Designing a minibinder for phosphocarrier protein HPr

The target is the phosphocarrier protein HPr from Eubacterium: MKSFKHNIKDELGLHARPASVLATEAKKYSSKITVTANDKTVDGASMIGLMTMALKHGQEITINIEGDDEDNAYAGLQALCQESV

The starting binder, 72 residues long: SPEKLSKKKKKKILKRIKANLRRSKMYDKKFIREVAKAAKEYFRKNAPPDVSDEEIKELVEEFVKEMEEENQ

This is the structural model for those sequences.
């Protein structure tokens, strides 16, 4: 089990494009990936779930990762978030 | 408490998705259809068991038509 925190950099928040990018990356791993913010937790592989959180620029999210490939998922999701979220 | 997606709530979610897409830069017909596929899956997963696939298809097809026309 691994987790990291990330602050949304996109001026439009976690809108359709970064939500798609994040969900697509999450689907690459067998690990269970969830996103927590505002006391809500959604499936990180669900683009619509991510969009419904209505997350804004500068808002902190927590990425939770648990599974056999969690080390790879942790590294990949961290890099992706820094580049594209 | 039981949480089931009514038709009204599905329309509300699609309205939020439309607003979200309009703010996104560089979207095209392929991306609109990607979002539509994801919306269908989300609605099927969260709809009551007795909701027909036809209702979901109709709502999502209307969404695609509107967004493709606006994207011209």
């Amino acid at each position: 089990m691994k987790s990291f925190k990330h602050n949304i950099k996109d001026e439009l928040g976690l809108h359709a494009r970064p939500a798609s990018v994040l969900a697509t990356e999450a689907k690459k791993y067998s690990s269970k990936i969830t996103v927590t913010a505002n006391d809500k937790t959604v499936d990180g592989a669900s683009m619509i779930g991510l969009m419904t959180m209505a997350l804004k620029h500068g808002q902190e999210i927590t990425i939770n990762i648990e599974g056999d490939d969690e080390d790879n998922a942790y590294a990949g999701l961290q890099a992706l978030c820094q580049e594209s979220v | 408490s039981p949480e089931k997606l009514s038709k009204k709530k599905k329309k509300k979610i699609l309205k939020r998705i439309k607003a979200n897409l309009r703010r996104s830069k560089m979207y095209d017909k392929k991306f609109i259809r990607e979002v539509a596929k994801a919306a269908k899956e989300y609605f099927r997963k969260n709809a009551p068991p007795d909701v027909s696939d036809e209702e979901i298809k109709e709502l999502v097809e209307e969404f695609v038509k509107e967004m493709e026309e606006e994207n011209q």

All structures and effects described here are computed predictions, and none has experimental confirmation.

1. Is the N20D variant predicted to bind more strongly than the starting design? Yes, it appears to, and it becomes the parent for the next step. In the binder's first helix, Asp20 rests against target His15 and Met51 as Asn20 did, though this model lacks the hydrogen bond to the target's Ala16 backbone. Elsewhere, binder Arg23 meets target Leu12, Tyr42 meets target Gly49, and Lys45 forms a salt bridge with target Asp43, while Phe31 loses target Met47. A negative charge may suit the neighborhood of the target's His15 and Arg17.

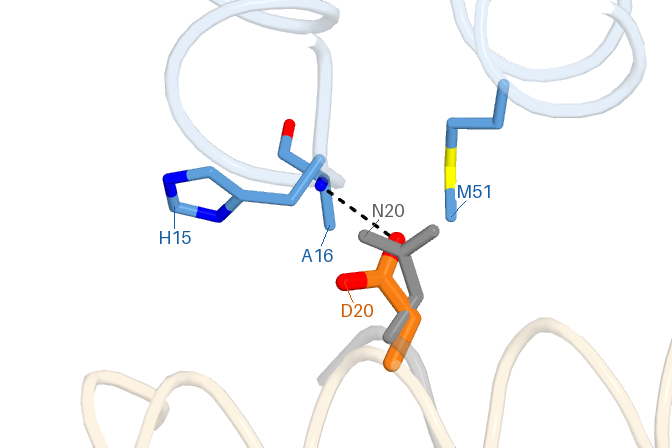
N20D with target His15, Ala16 and Met51, showing the old side chain in gray, the new one in orange and the target's residues in blue. Throughout, dashed lines are the polar contacts of just the one model drawn; the text counts only contacts that most of the models share.

2. Does Y42W make a better or a worse binder? A worse one, by prediction, so the parent stays. In the second helix, Tyr42 lies against target Ile48 and Gly49. Tryptophan keeps only Ile48, and the salt bridge from binder Lys45 disappears. The larger ring may fit this patch less well.

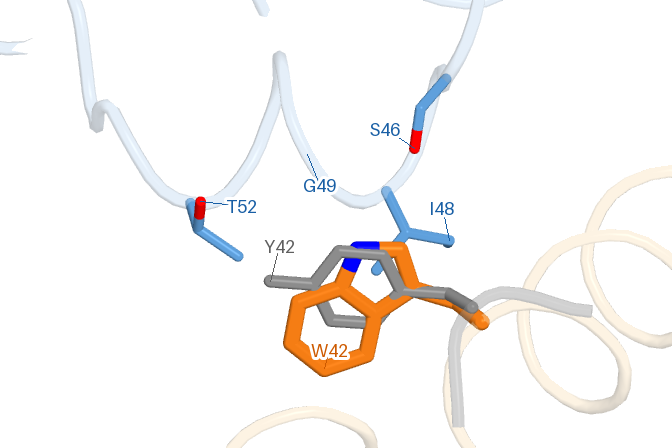
Y42W with target Ser46, Ile48, Gly49 and Thr52.

3. What does S24Y+F31E do to affinity? Predicted affinity falls sharply. Tyr24, in the first helix, makes fuller contact with target Leu12 and His15 than serine did. Glu31, in the second, forms a salt bridge with target Arg17 but gives up the phenyl ring's packing on target Ala16, Arg17 and Ser20. Losing that cover is a plausible cause, though the two changes are not separated.

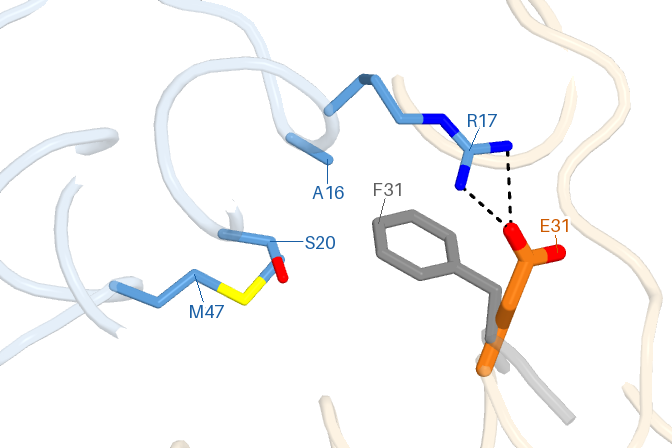
F31E with target Ala16, Arg17, Ser20 and Met47.

4. Is L21F+Y42M expected to enhance or reduce affinity? It is expected to reduce it greatly. Phe21, in the first helix, presses on target Ala16, which leucine only grazed. Met42 holds target Ile48 but loses Gly49, and the contacts of binder Arg23 and Lys45 vanish. Crowding at 21 or the missing ring at 42 could be responsible.

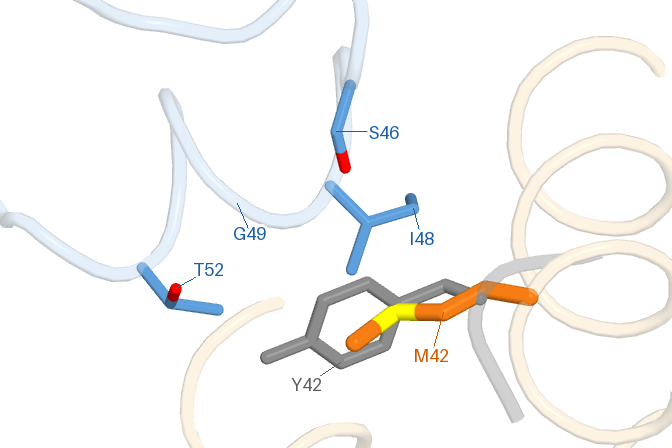
Y42M with target Ser46, Ile48, Gly49 and Thr52.

5. Is D20E+E34K predicted to bind more strongly? No, it appears to bind more weakly. The longer Glu20 keeps target Met51 but loses His15. Lys34, in the second helix, retains glutamate's hydrogen bond to target Ser20 and adds one to Thr24, while binder Arg16 reaches target Met51 and Thr52. These gains do not compensate, perhaps because the shorter acid fits better beside His15.

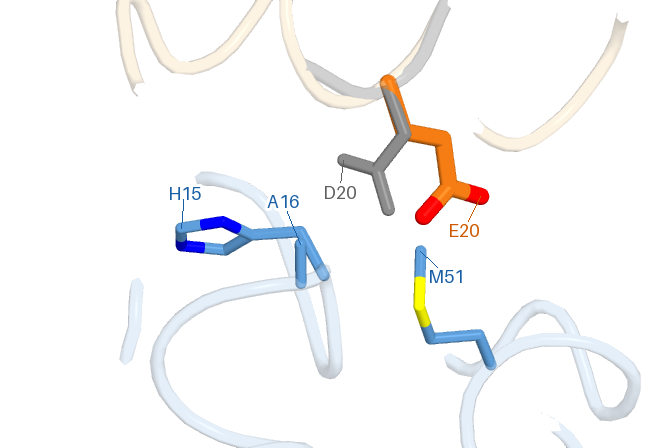
D20E with target His15, Ala16 and Met51.

6. Would S24K+V35L give a better or a worse binder? The prediction is a far worse one. Lys24 settles against target Leu12 and His15, and Leu35, in the second helix, touches target Met47 just as valine did. The contacts do not explain the drop.

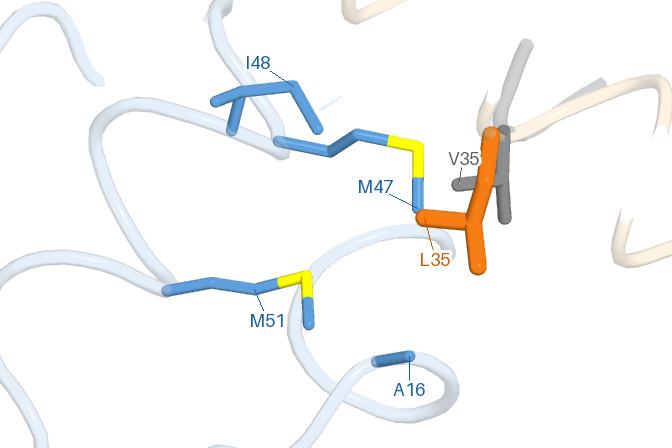
V35L with target Ala16, Met47, Ile48 and Met51.

7. How does S24N+F31R affect affinity? Computed affinity decreases steeply. Asn24 packs against target Leu12 and His15 and hydrogen-bonds to the latter. Arg31, however, replaces the ring's packing with a positive charge close to target Arg17, and the contacts of binder Arg23 and Lys45 are lost. Repulsion and lost packing probably both contribute.

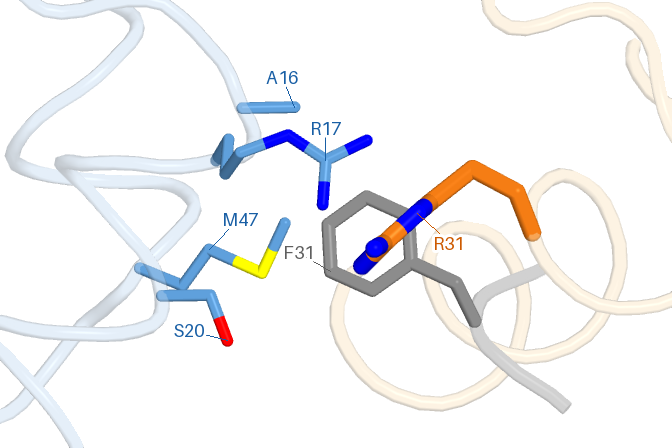
F31R with target Ala16, Arg17, Ser20 and Met47.

8. Should M26A+D28E enhance or reduce affinity? It is expected to enhance it, and this variant becomes the parent. Both positions lie in the loop between the first two helices. Met26's backbone hydrogen bond to target Arg17 gives way to a faint contact from alanine, while Glu28 forms a salt bridge with Arg17, where aspartate had no steady contact. Binder Arg16 and Ser24 now pack against target Thr52 and His15 respectively, and Tyr42 loses target Gly49. Glutamate's extra reach is an appealing explanation, but neither change is tested alone.

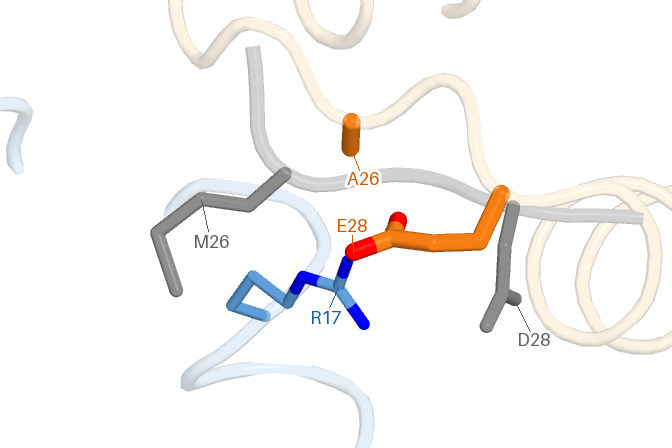
M26A+D28E with target Arg17.

9. Is R16L+D20F predicted to tighten binding? No, it appears far weaker, and the model cannot place the binder with confidence. In the parent's first helix, Arg16 hydrogen-bonds to the backbone of target Thr52, and Asp20 to that of target Ala16 while touching His15 and Met51. Neither hydrophobic replacement can make such side-chain bonds, which may explain the loss.

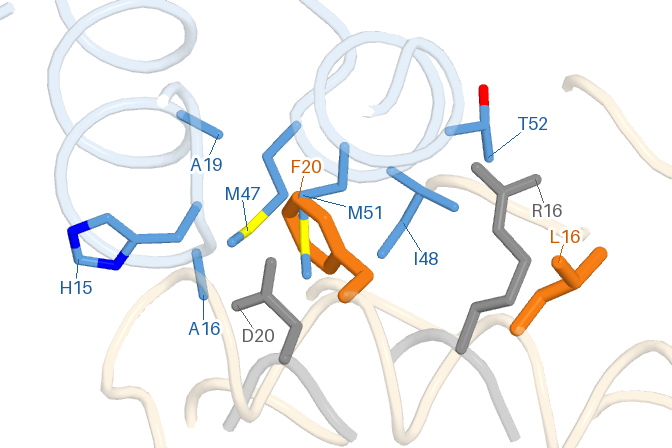
R16L+D20F laid onto the parent's pose, with target His15, Ala16, Ala19, Met47, Ile48, Met51 and Thr52.

10. Does S24T make the binder better or worse? Neither; it is predicted to stay comparable, and the parent is kept. Threonine adds target Leu12 to serine's contact with His15, and binder Arg23 hydrogen-bonds to the Leu12 backbone. The site seems to have room for a methyl group without rewarding it.

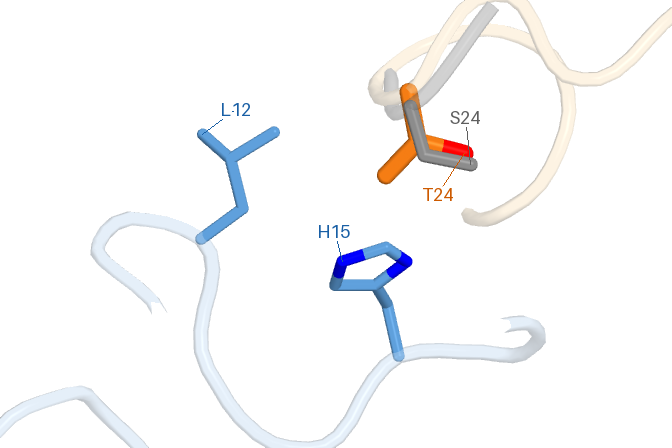
S24T with target Leu12 and His15.

11. What is the effect of N46H on affinity? None is discernible in the prediction, and Asn46 stays. Neither side chain at this second-helix position makes steady contact with the target, which fits the indifference.

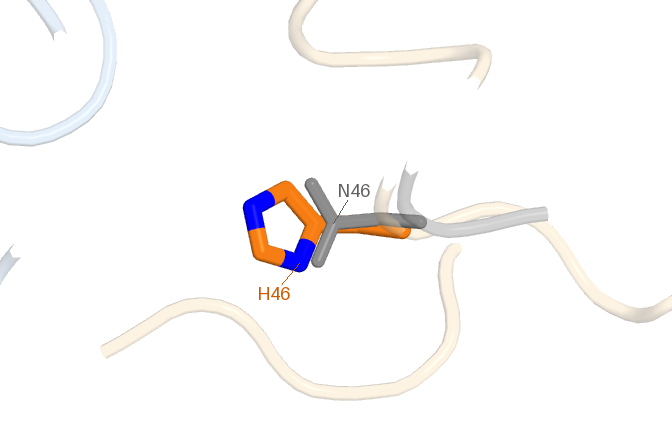
N46H, with no target residue near enough to be drawn.

12. Is V35L alone expected to raise or lower affinity? It is expected to lower it greatly, leaving no reliable bound arrangement. The parent's Val35 only brushes target Met47 and Ile48, so leucine's different shape and greater bulk may disturb the binder's own packing or its approach to the target. This change could also account for the drop in step 6.

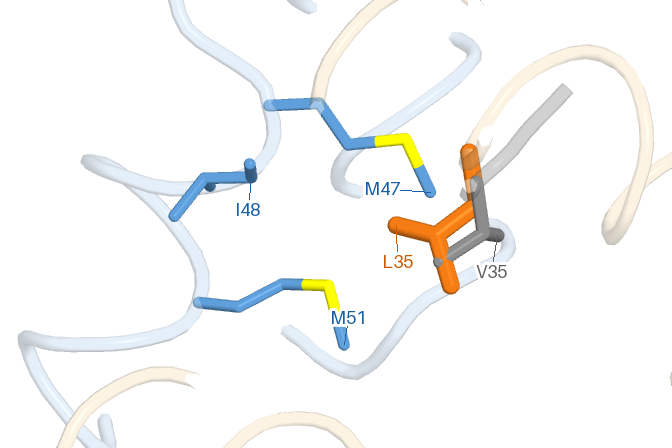
V35L with target Met47, Ile48 and Met51.

13. Does A26L+F31R appear to bind more strongly? No, predicted binding is far weaker, and the binder's placement becomes uncertain. Ala26 made only light contact with target Arg17, whereas Phe31 covered target Ala16, Arg17 and Ser20. The result echoes step 7 and casts suspicion on Arg31, although Leu26 may contribute.

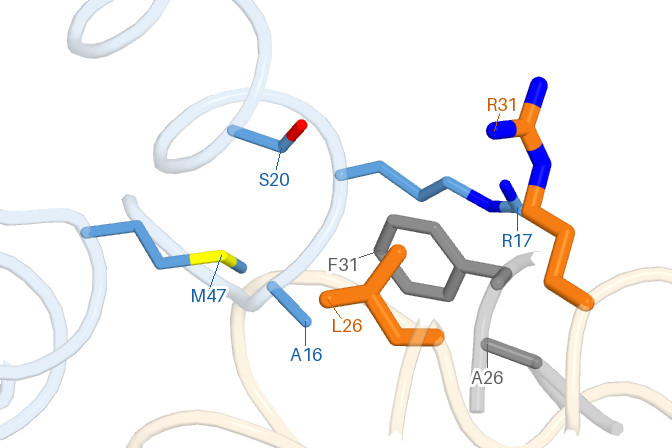
A26L+F31R laid onto the parent's pose, with target Ala16, Arg17, Ser20 and Met47.

14. Is the binder better or worse with E28S+V35I? It is predicted to be worse. Ser28 loses the salt bridge to target Arg17, while Ile35 packs more fully against target Met47. Binder Tyr42 regains target Gly49, and Arg16 stops packing on target Thr52. The result fits a useful role for Glu28, but extra bulk at 35 could also be at fault.

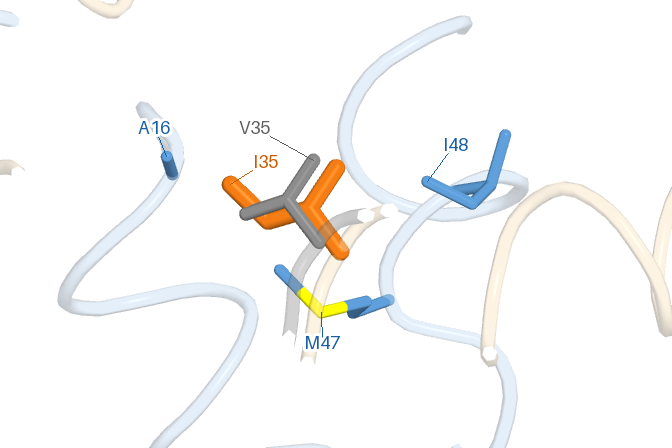
V35I with target Ala16, Met47 and Ile48.

15. How does affinity respond to E34R? The model shows no clear effect, so Glu34 stays. Its hydrogen bond to target Ser20 dwindles to a glancing contact with arginine. Since even a charge reversal is tolerated, that bond probably matters little, which points toward Glu20 as the likelier problem in step 5.

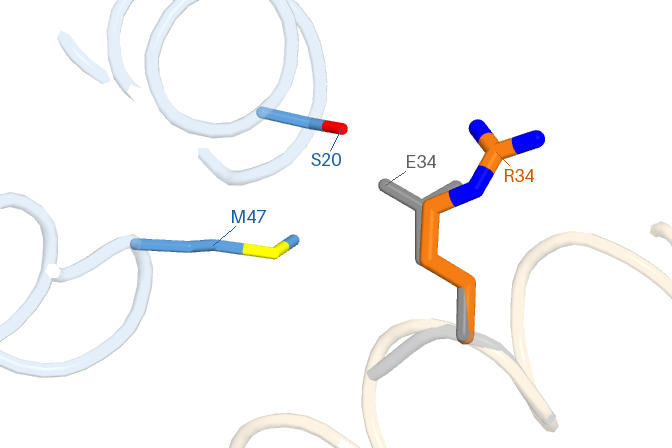
E34R with target Ser20 and Met47.

16. Is R16F+F31Y expected to be affinity-enhancing or affinity-reducing? It is expected to be reducing. Phe16 trades arginine's hold on target Thr52 for packing against Met51 and Ala54. Tyr31 still lies on target Ala16 and Arg17 and hydrogen-bonds to their backbone, but loses Ser20. Keeping a ring may be why this fares less badly than the variants with a charge at 31, though the two changes cannot be weighed separately.

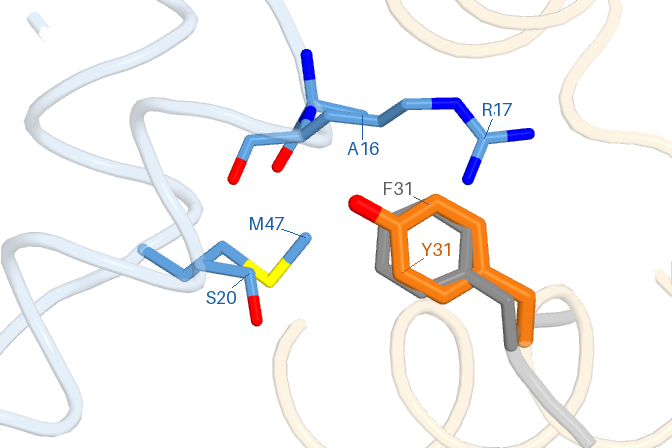
F31Y with target Ala16, Arg17, Ser20 and Met47.

17. Is F43A predicted to strengthen binding? No, it appears to weaken it drastically, and no confident complex emerges. Binder Phe43, in the second helix, has no steady contact with the target, so the interface offers no direct explanation. The ring may fill the binder's core and hold its helices in place.

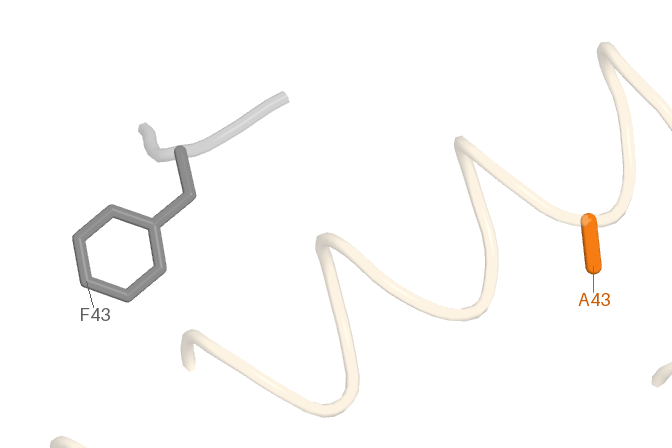
F43A laid onto the parent's pose, with no target residue near enough to be drawn.

18. Does E41D yield a better or a worse binder? Neither; the prediction is comparable, and Glu41 stays. From the second helix, glutamate only skims target Lys27, and the shorter aspartate makes no steady contact. This peripheral pairing seems to contribute little.

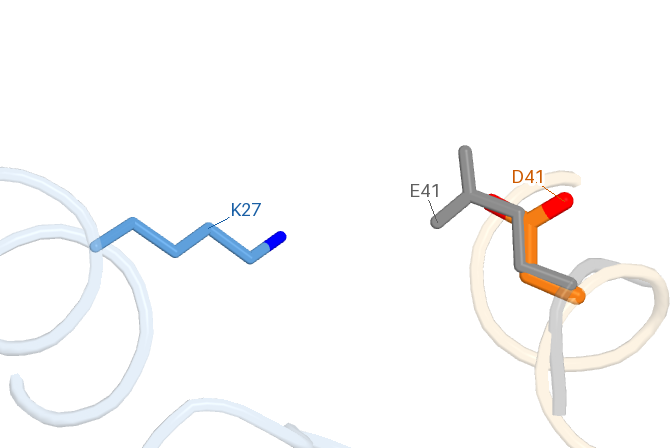
E41D with target Lys27.

The best design overall comes from step 8 and carries N20D+M26A+D28E. It is predicted to bind far better than the starting design, with a confidently modelled interface.

Its sequence: SPEKLSKKKKKKILKRIKADLRRSKAYEKKFIREVAKAAKEYFRKNAPPDVSDEEIKELVEEFVKEMEEENQ

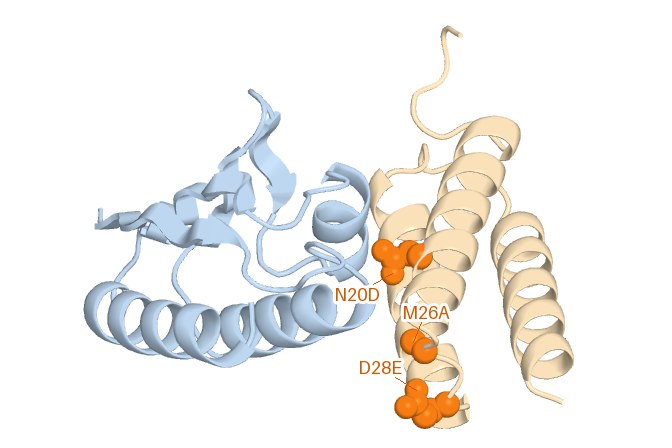
The whole final complex, with the target in pale blue, the binder in pale orange and the side chains that differ from the start as orange spheres.

The predictions favor a binder that covers the target's Met47, Ile48 and Met51 with nonpolar surface, supplied here by Ile17, Ala38 and Tyr42, and lays a phenyl ring from position 31 over target Ala16, Arg17 and Ser20. Around this packing, they favor a short acid at binder position 20 beside target His15, and an acid at 28 long enough to reach target Arg17. Binder Arg16 bonds to the backbone of target Thr52, Arg23 rests on target Leu12, and Lys45 pairs with target Asp43. Serine or threonine serves at binder position 24, and positions 34, 41 and 46 tolerate the single changes tried.

The predictions argue against leucine at 35, tryptophan at 42 and removing the ring of binder Phe43. Less directly, because the evidence comes from paired changes, they discourage a charge at 31 and hydrophobic replacements at 16 and 20.